# Substitutions in a minibinder against a bacterial DUF1905 protein

The target is a bacterial protein containing a DUF1905 domain.

Target sequence: MKPKTYTFKAKLWIYPGNTAWHFVTINKVLAKKINDDRMEPRGGWGSIPMTVSVGDTVWDTSIFWSKDGTFLLPIKNEVRKKEGIYADDTVHVTLATRHR

The site spans strands and loops bearing aromatic residues (Y15, W21, F23, W45, F64) and basic ones (K67, K76, R100). A 92-residue minibinder faces it, mainly with helices 1, 3 and 4.

Starting binder: DEEEFEQAVDHFQEWAAQAREVFKKLGGEPDEERERFLIALARAEANSNDRDALEALEERIKELREKYEENDAIYLALRMVGSEVEDLIRAQ

Structure prediction before any mutation:
Amino acid sequence: MKPKTYTFKAKLWIYPGNTAWHFVTINKVLAKKINDDRMEPRGGWGSIPMTVSVGDTVWDTSIFWSKDGTFLLPIKNEVRKKEGIYADDTVHVTLATRHR
Amino acid sequence: DEEEFEQAVDHFQEWAAQAREVFKKLGGEPDEERERFLIALARAEANSNDRDALEALEERIKELREKYEENDAIYLALRMVGSEVEDLIRAQ
């Protein structure tokens, strides 16, 4: 199956009450497109496996469905350190679907 | 793939540590289901190449997520750990 890719910009934010958790939000419009492209496999964890590219860093992770119709993408500490990105920065993200 | 597995172990351990912290801060009083999850989590961390340990953890997460469905932070933490467990199983 051919990977599908999505590119967007979003602000990095810290989850309230957990300063270790950094996310970007995939807005409702893009979230719907990603869901429609996948047909409807919700997976056991409400997640979609992705290869993510930010700057020069590429890594495998998942995006997580949110009740407000968005997806959350966690940006782990290793990536943030390597790319020098902090909360409130605008992050340029490329997602590619992957097989698990 | 050895490199893919090593990355998956790193991701899993980061999310496992965060899940413990979220439970500590937001999980309320301890109970047996939470204890069983924490034991399974520790075993999977120590034995990340052991499929049985990973599958046992996956089962504990499935049981526990329904209990915490209304606690957004806990529910998300469980789903993040579960997603990393799937990656570890597939990377073996």

All structures and effects described here are computed, not measured. Each step makes substitutions in the parent sequence, the best binder so far.

## Step 1

Problem: Binder loop residue E70 has no steady contact, while in helix 4, R79 and G82 hydrogen-bond to target W45. What does E70W/R79I/G82Y do?

Solution: It underperforms in silico. The pose shifts and Y82 reaches target R100, but both bonds to W45 disappear, a plausible cost.

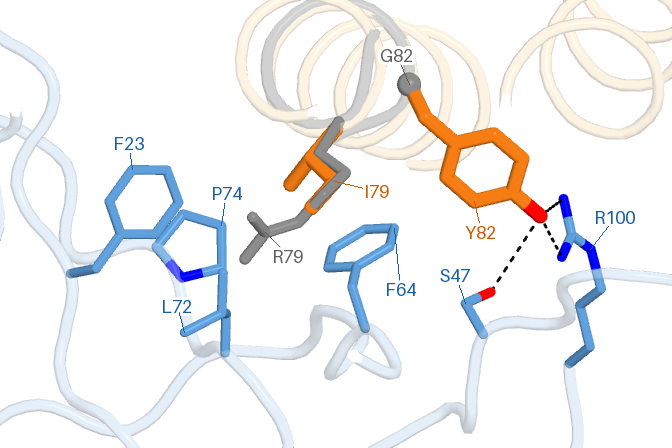
R79I/G82Y near target F64 and R100, with the old binder overlaid on the new pose, old side chains gray, new ones orange and target residues blue. These views use one predicted model apiece and draw its polar contacts as dashes; the text goes by what most predictions agree on, which may be fewer bonds.

## Step 2

Problem: Binder E14 grazes target K76, A73 meets target Y15, and R79 bonds to the target backbone. How does E14L/A73F/R79N fare?

Solution: A weaker binder is expected. F73 touches more aromatic surface, but N79 loses the backbone bonds, perhaps for lack of reach.

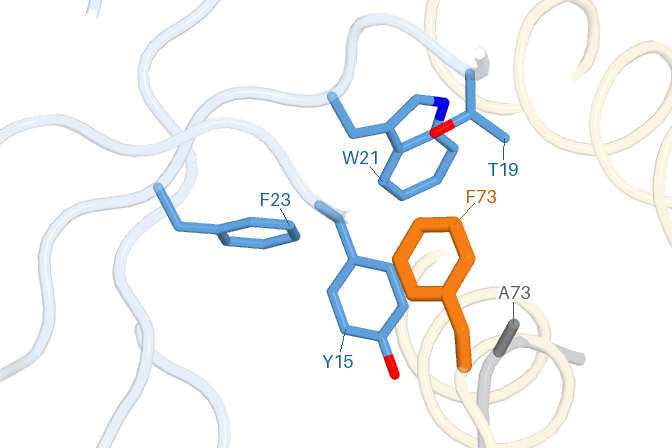
A73F with target Y15, T19, W21 and F23.

## Step 3

Problem: Binder D1 has no steady partner; in helix 1, W15 rests on target P74 and K25 brushes target G17. What follows from D1S/W15Y/K25E?

Solution: The set is predicted to stabilize the complex and becomes the parent sequence. E25 hydrogen-bonds to the backbone of target N18, and binder M80 gains target P74. No substitution can be credited alone.

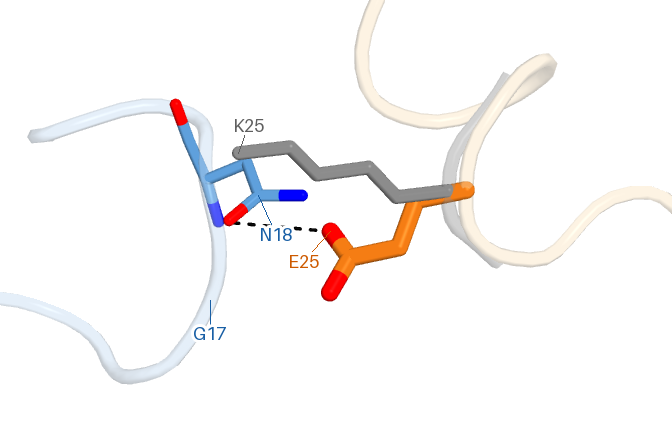
K25E with target G17 and N18.

## Step 4

Problem: Binder D10 lacks a steady contact, H11 lies against target K76, and K62 against target W45. Does D10S/H11Q/K62R help?

Solution: It outperforms in silico and is carried forward. R62 keeps the packing, while Q11 bonds to target K76 and the D60 backbone. An amide both donates and accepts hydrogen bonds, which may suit this spot.

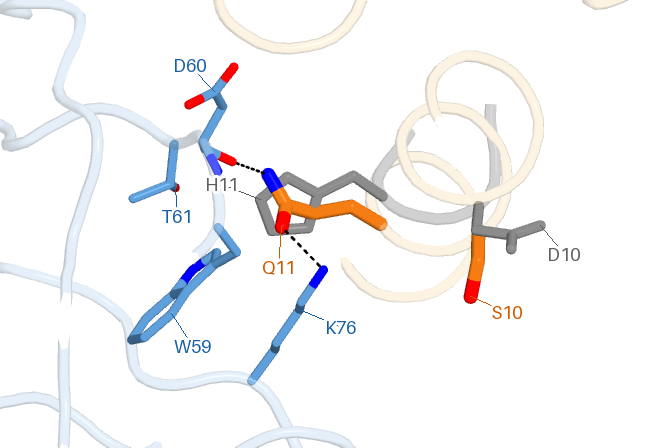
H11Q/D10S with target W59, D60, T61 and K76.

## Step 5

Problem: Binder Q7 skims target K76, Q18 bonds to target W21, and S83 to target S62 and R100. What about Q7N/Q18G/S83N?

Solution: This is expected to be a stronger binder and becomes the parent sequence. N7 bonds to target D60 and K76, and N83 adds target S47 and W45. These gains may outweigh the bond lost at position 18.

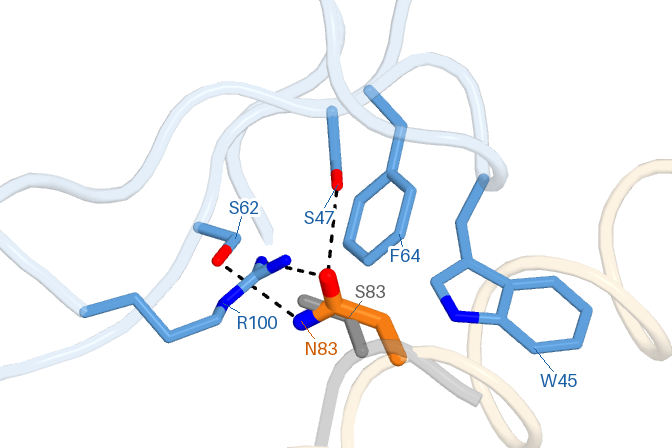
S83N with target W45, S47, S62, F64 and R100.

## Step 6

Problem: Binder E25 bonds to target N18, A73 touches target Y15, and the G82 backbone bonds to target W45. What does E25Y/A73I/G82D bring?

Solution: It is predicted to destabilize the complex. D82 still bonds to W45, but binder R62 loses that ring and R65 its bond to target G44. A side chain at 82 may crowd this loop.

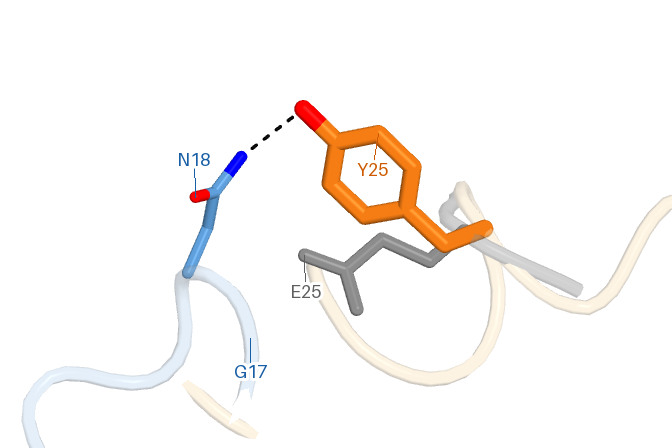
E25Y with target G17 and N18.

## Step 7

Problem: Binder E58 lies on target W45, E70 grazes target K67, and D72 forms a salt bridge with that lysine. How does E58W/E70D/D72Y compare?

Solution: A much weaker binder is expected. Y72 finds target Y15 and S66, but the salt bridge and binder E69's bond to K67 vanish, probably loosening this edge.

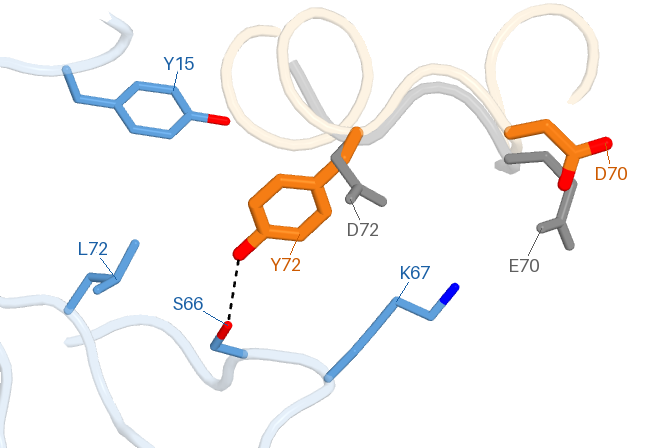
D72Y/E70D with target Y15, S66, K67 and L72.

## Step 8

Problem: Binder S10 sits near target K76 and E78, E25 bonds to target N18, and I61 touches target W45. What is the effect of S10D/E25H/I61F?

Solution: The variant underperforms in silico. D10 pairs with K76 but may be repelled by E78, and H25 loses the N18 bonds. F61 keeps W45, possibly displacing binder R62 and N83 from it.

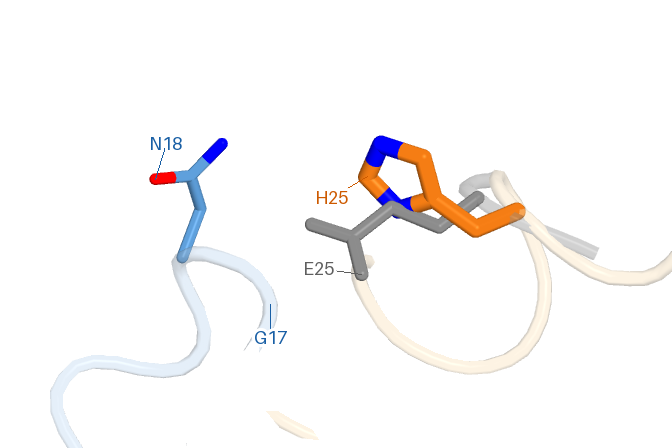
E25H with target G17 and N18.

## Step 9

Problem: Binder E14 pairs with target R80, D72 with target K67, and L76 nestles against target Y15 and F23. Where does E14D/D72R/L76F lead?

Solution: The set is predicted to destabilize the complex. F76 contacts more of the aromatic patch, but D14 no longer reaches R80, and R72 puts positive charge beside K67. The lost salt bridges are likely costs.

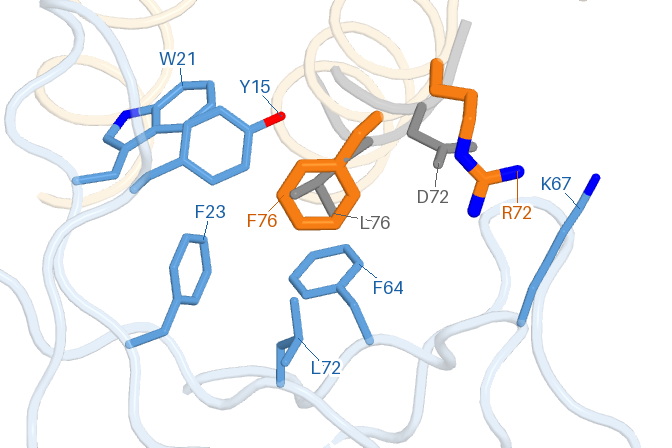
L76F/D72R with target Y15, W21, F23, F64, K67 and L72.

## Step 10

Problem: Binder E25 bonds to target N18, E58 lies on target W45, and E70 is barely within reach of target K67. Does E25K/E58D/E70S matter?

Solution: It performs about the same in silico, so the parent sequence stays. The N18 bonds go and D58 only brushes W45, suggesting these contacts are dispensable, though binder E86's new packing on W45 may compensate.

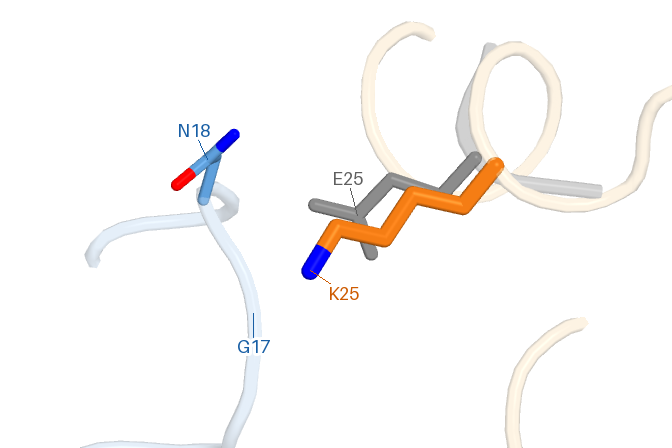
E25K with target G17 and N18.

## Step 11

Problem: Binder E21 touches target N18 and T19, L76 meets target Y15 and F23, and E86 bonds to target W45 and pairs with R100. What comes of E21F/L76F/E86Q?

Solution: It is expected to be a far weaker binder. Both phenylalanines add contacts, but neutral Q86 gives up the salt bridge and hydrogen bond, which may matter more.

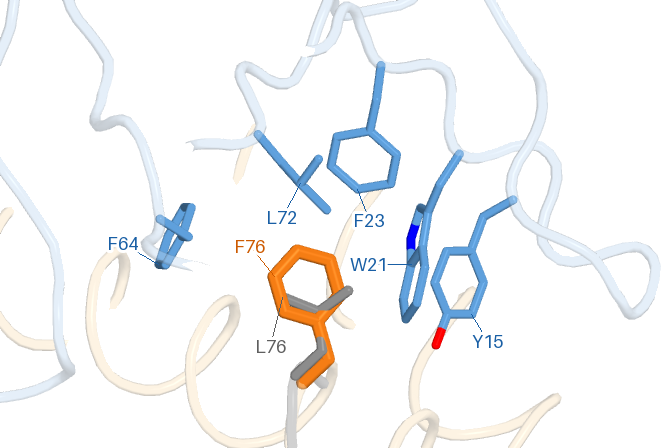
L76F with target Y15, W21, F23, F64 and L72.

## Step 12

Problem: Binder E21 rests on target N18, R79 bonds to the backbone of target W45 and W65, and E86 pairs with target R100. How does E21K/R79E/E86D do?

Solution: It underperforms in silico. K21 gains a bond to N18, but E79 cannot donate to backbone carbonyls, and D86 seems too short to hold R100.

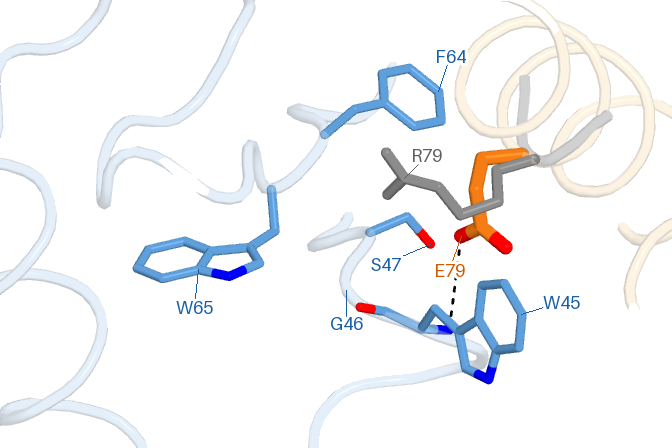
R79E with target W45, G46, S47, F64 and W65.

## Step 13

Problem: The binder's E69 backbone bonds to target K67, L76 sits among target aromatics, and E86 pairs with target R100. What happens with E69S/L76R/E86K?

Solution: The set is predicted to destabilize the complex severely. No reliable pose emerges, so contacts cannot explain it. Burying R76 and placing K86 near R100 could both be costly.

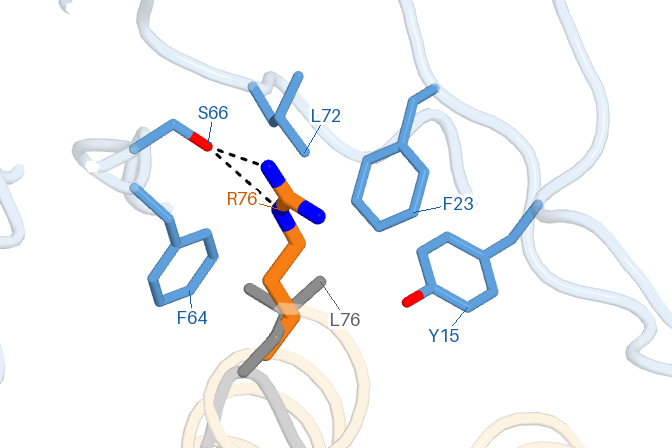
L76R with target Y15, F23, F64, S66 and L72.

## Step 14

Problem: Binder E21 and E25 touch target N18, while N83 bonds to target S47, S62 and R100. What is the verdict on E21D/E25R/N83H?

Solution: A weaker binder is expected. R25 leaves N18, though a similar loss was tolerated in step 10, and H83 retains its partners. The contacts offer no clear explanation.

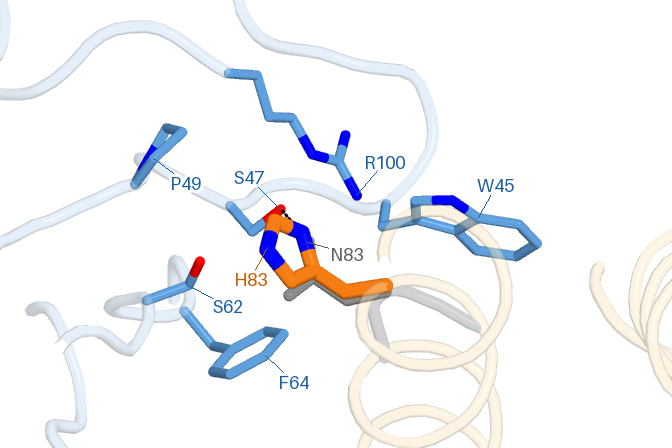
N83H with target W45, S47, P49, S62, F64 and R100.

## Step 15

Problem: Binder Y15 bonds to target T61 and touches P74, E58 meets target W45, and D72 pairs with target K67. What does Y15L/E58N/D72M change?

Solution: It underperforms badly in silico. L15 moves to target W21 and has no hydroxyl for T61, while M72 cannot form a salt bridge. Both losses may contribute.

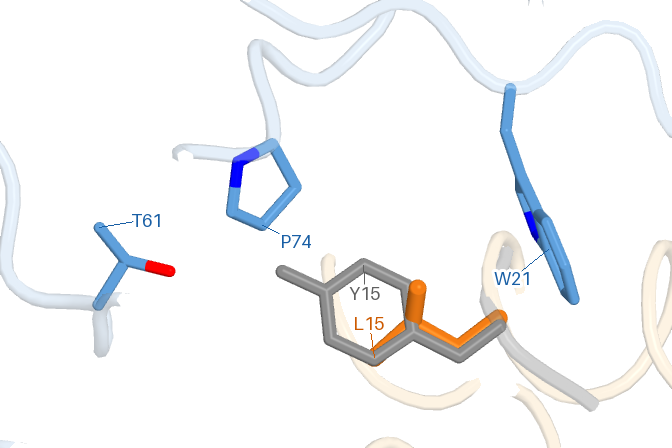
Y15L with target W21, T61 and P74.

## Step 16

Problem: Binder E58 touches target W45, L76 lies against target Y15 and F23, and E86 pairs with target R100. How is E58D/L76A/E86L likely to bind?

Solution: It is expected to be a weaker binder. A76 hardly reaches the aromatic patch and L86 abandons R100. These are likelier causes than E58D, which was tolerated in step 10.

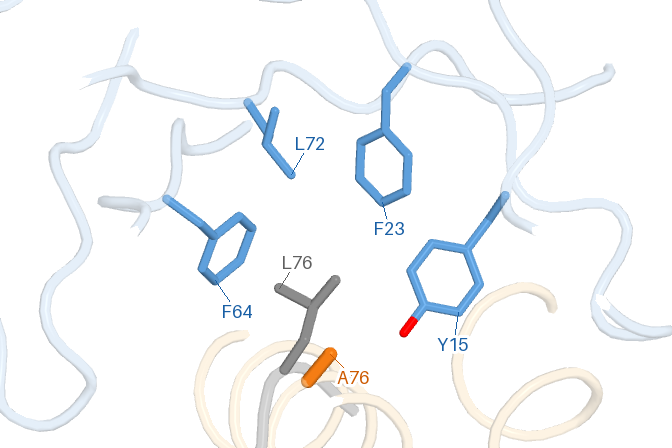
L76A with target Y15, F23, F64 and L72.

## Step 17

Problem: Binder Q11 bonds to the backbone of target D60, E21 touches target N18 and T19, and A77 meets target W21. What results from Q11M/E21Q/A77L?

Solution: The set is predicted to destabilize the complex greatly. M11 loses the backbone bond, and Q21 only grazes N18. L77 keeps W21, but binder E14 and V22 lose it, perhaps through crowding.

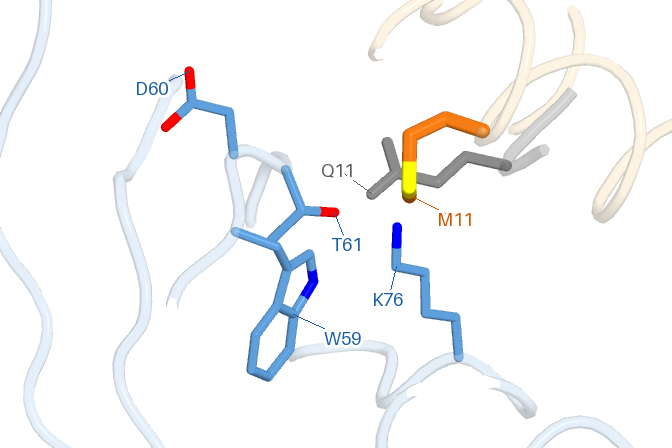
Q11M with target W59, D60, T61 and K76.

## What the target wants

The best design comes from step 5, carries the substitutions of steps 3, 4 and 5, and far outperforms the start in silico.

Final binder: SEEEFENAVSQFQEYAAGAREVFKELGGEPDEERERFLIALARAEANSNDRDALEALEERIRELREKYEENDAIYLALRMVGNEVEDLIRAQ

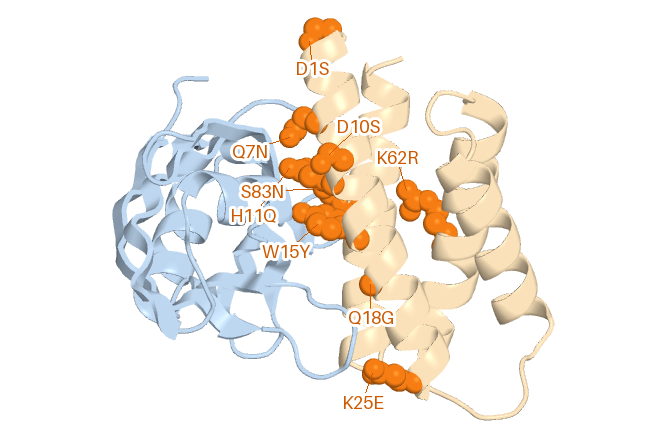
The final complex, with the target pale blue, the binder pale orange and side chains that differ from the start as orange spheres.

Because substitutions came in groups, preferences at single positions are inferences. In helix 4, the predictions favor moderate hydrophobic side chains, L76 and M80, on the target's aromatic patch, with small A73, A77 and G82 nearby. Around them, binder D72 and E86 supply negative charge for target K67 and R100, R79 donates to the target backbone, and N83 bonds to target S47 and S62.

In helix 1, they favor amides at 7 and 11 for the target's D60 backbone, glutamate at 14 for target R80, and tyrosine at 15 for target T61 and P74. In helix 3, I61, R62 and R65 cover target W45, while binder positions 25, 58 and 70 appear more forgiving.

The predictions argue against removing the salt bridges, facing target K67 or R100 with positive charge, shrinking or charging binder L76, and adding bulk merely to touch more surface.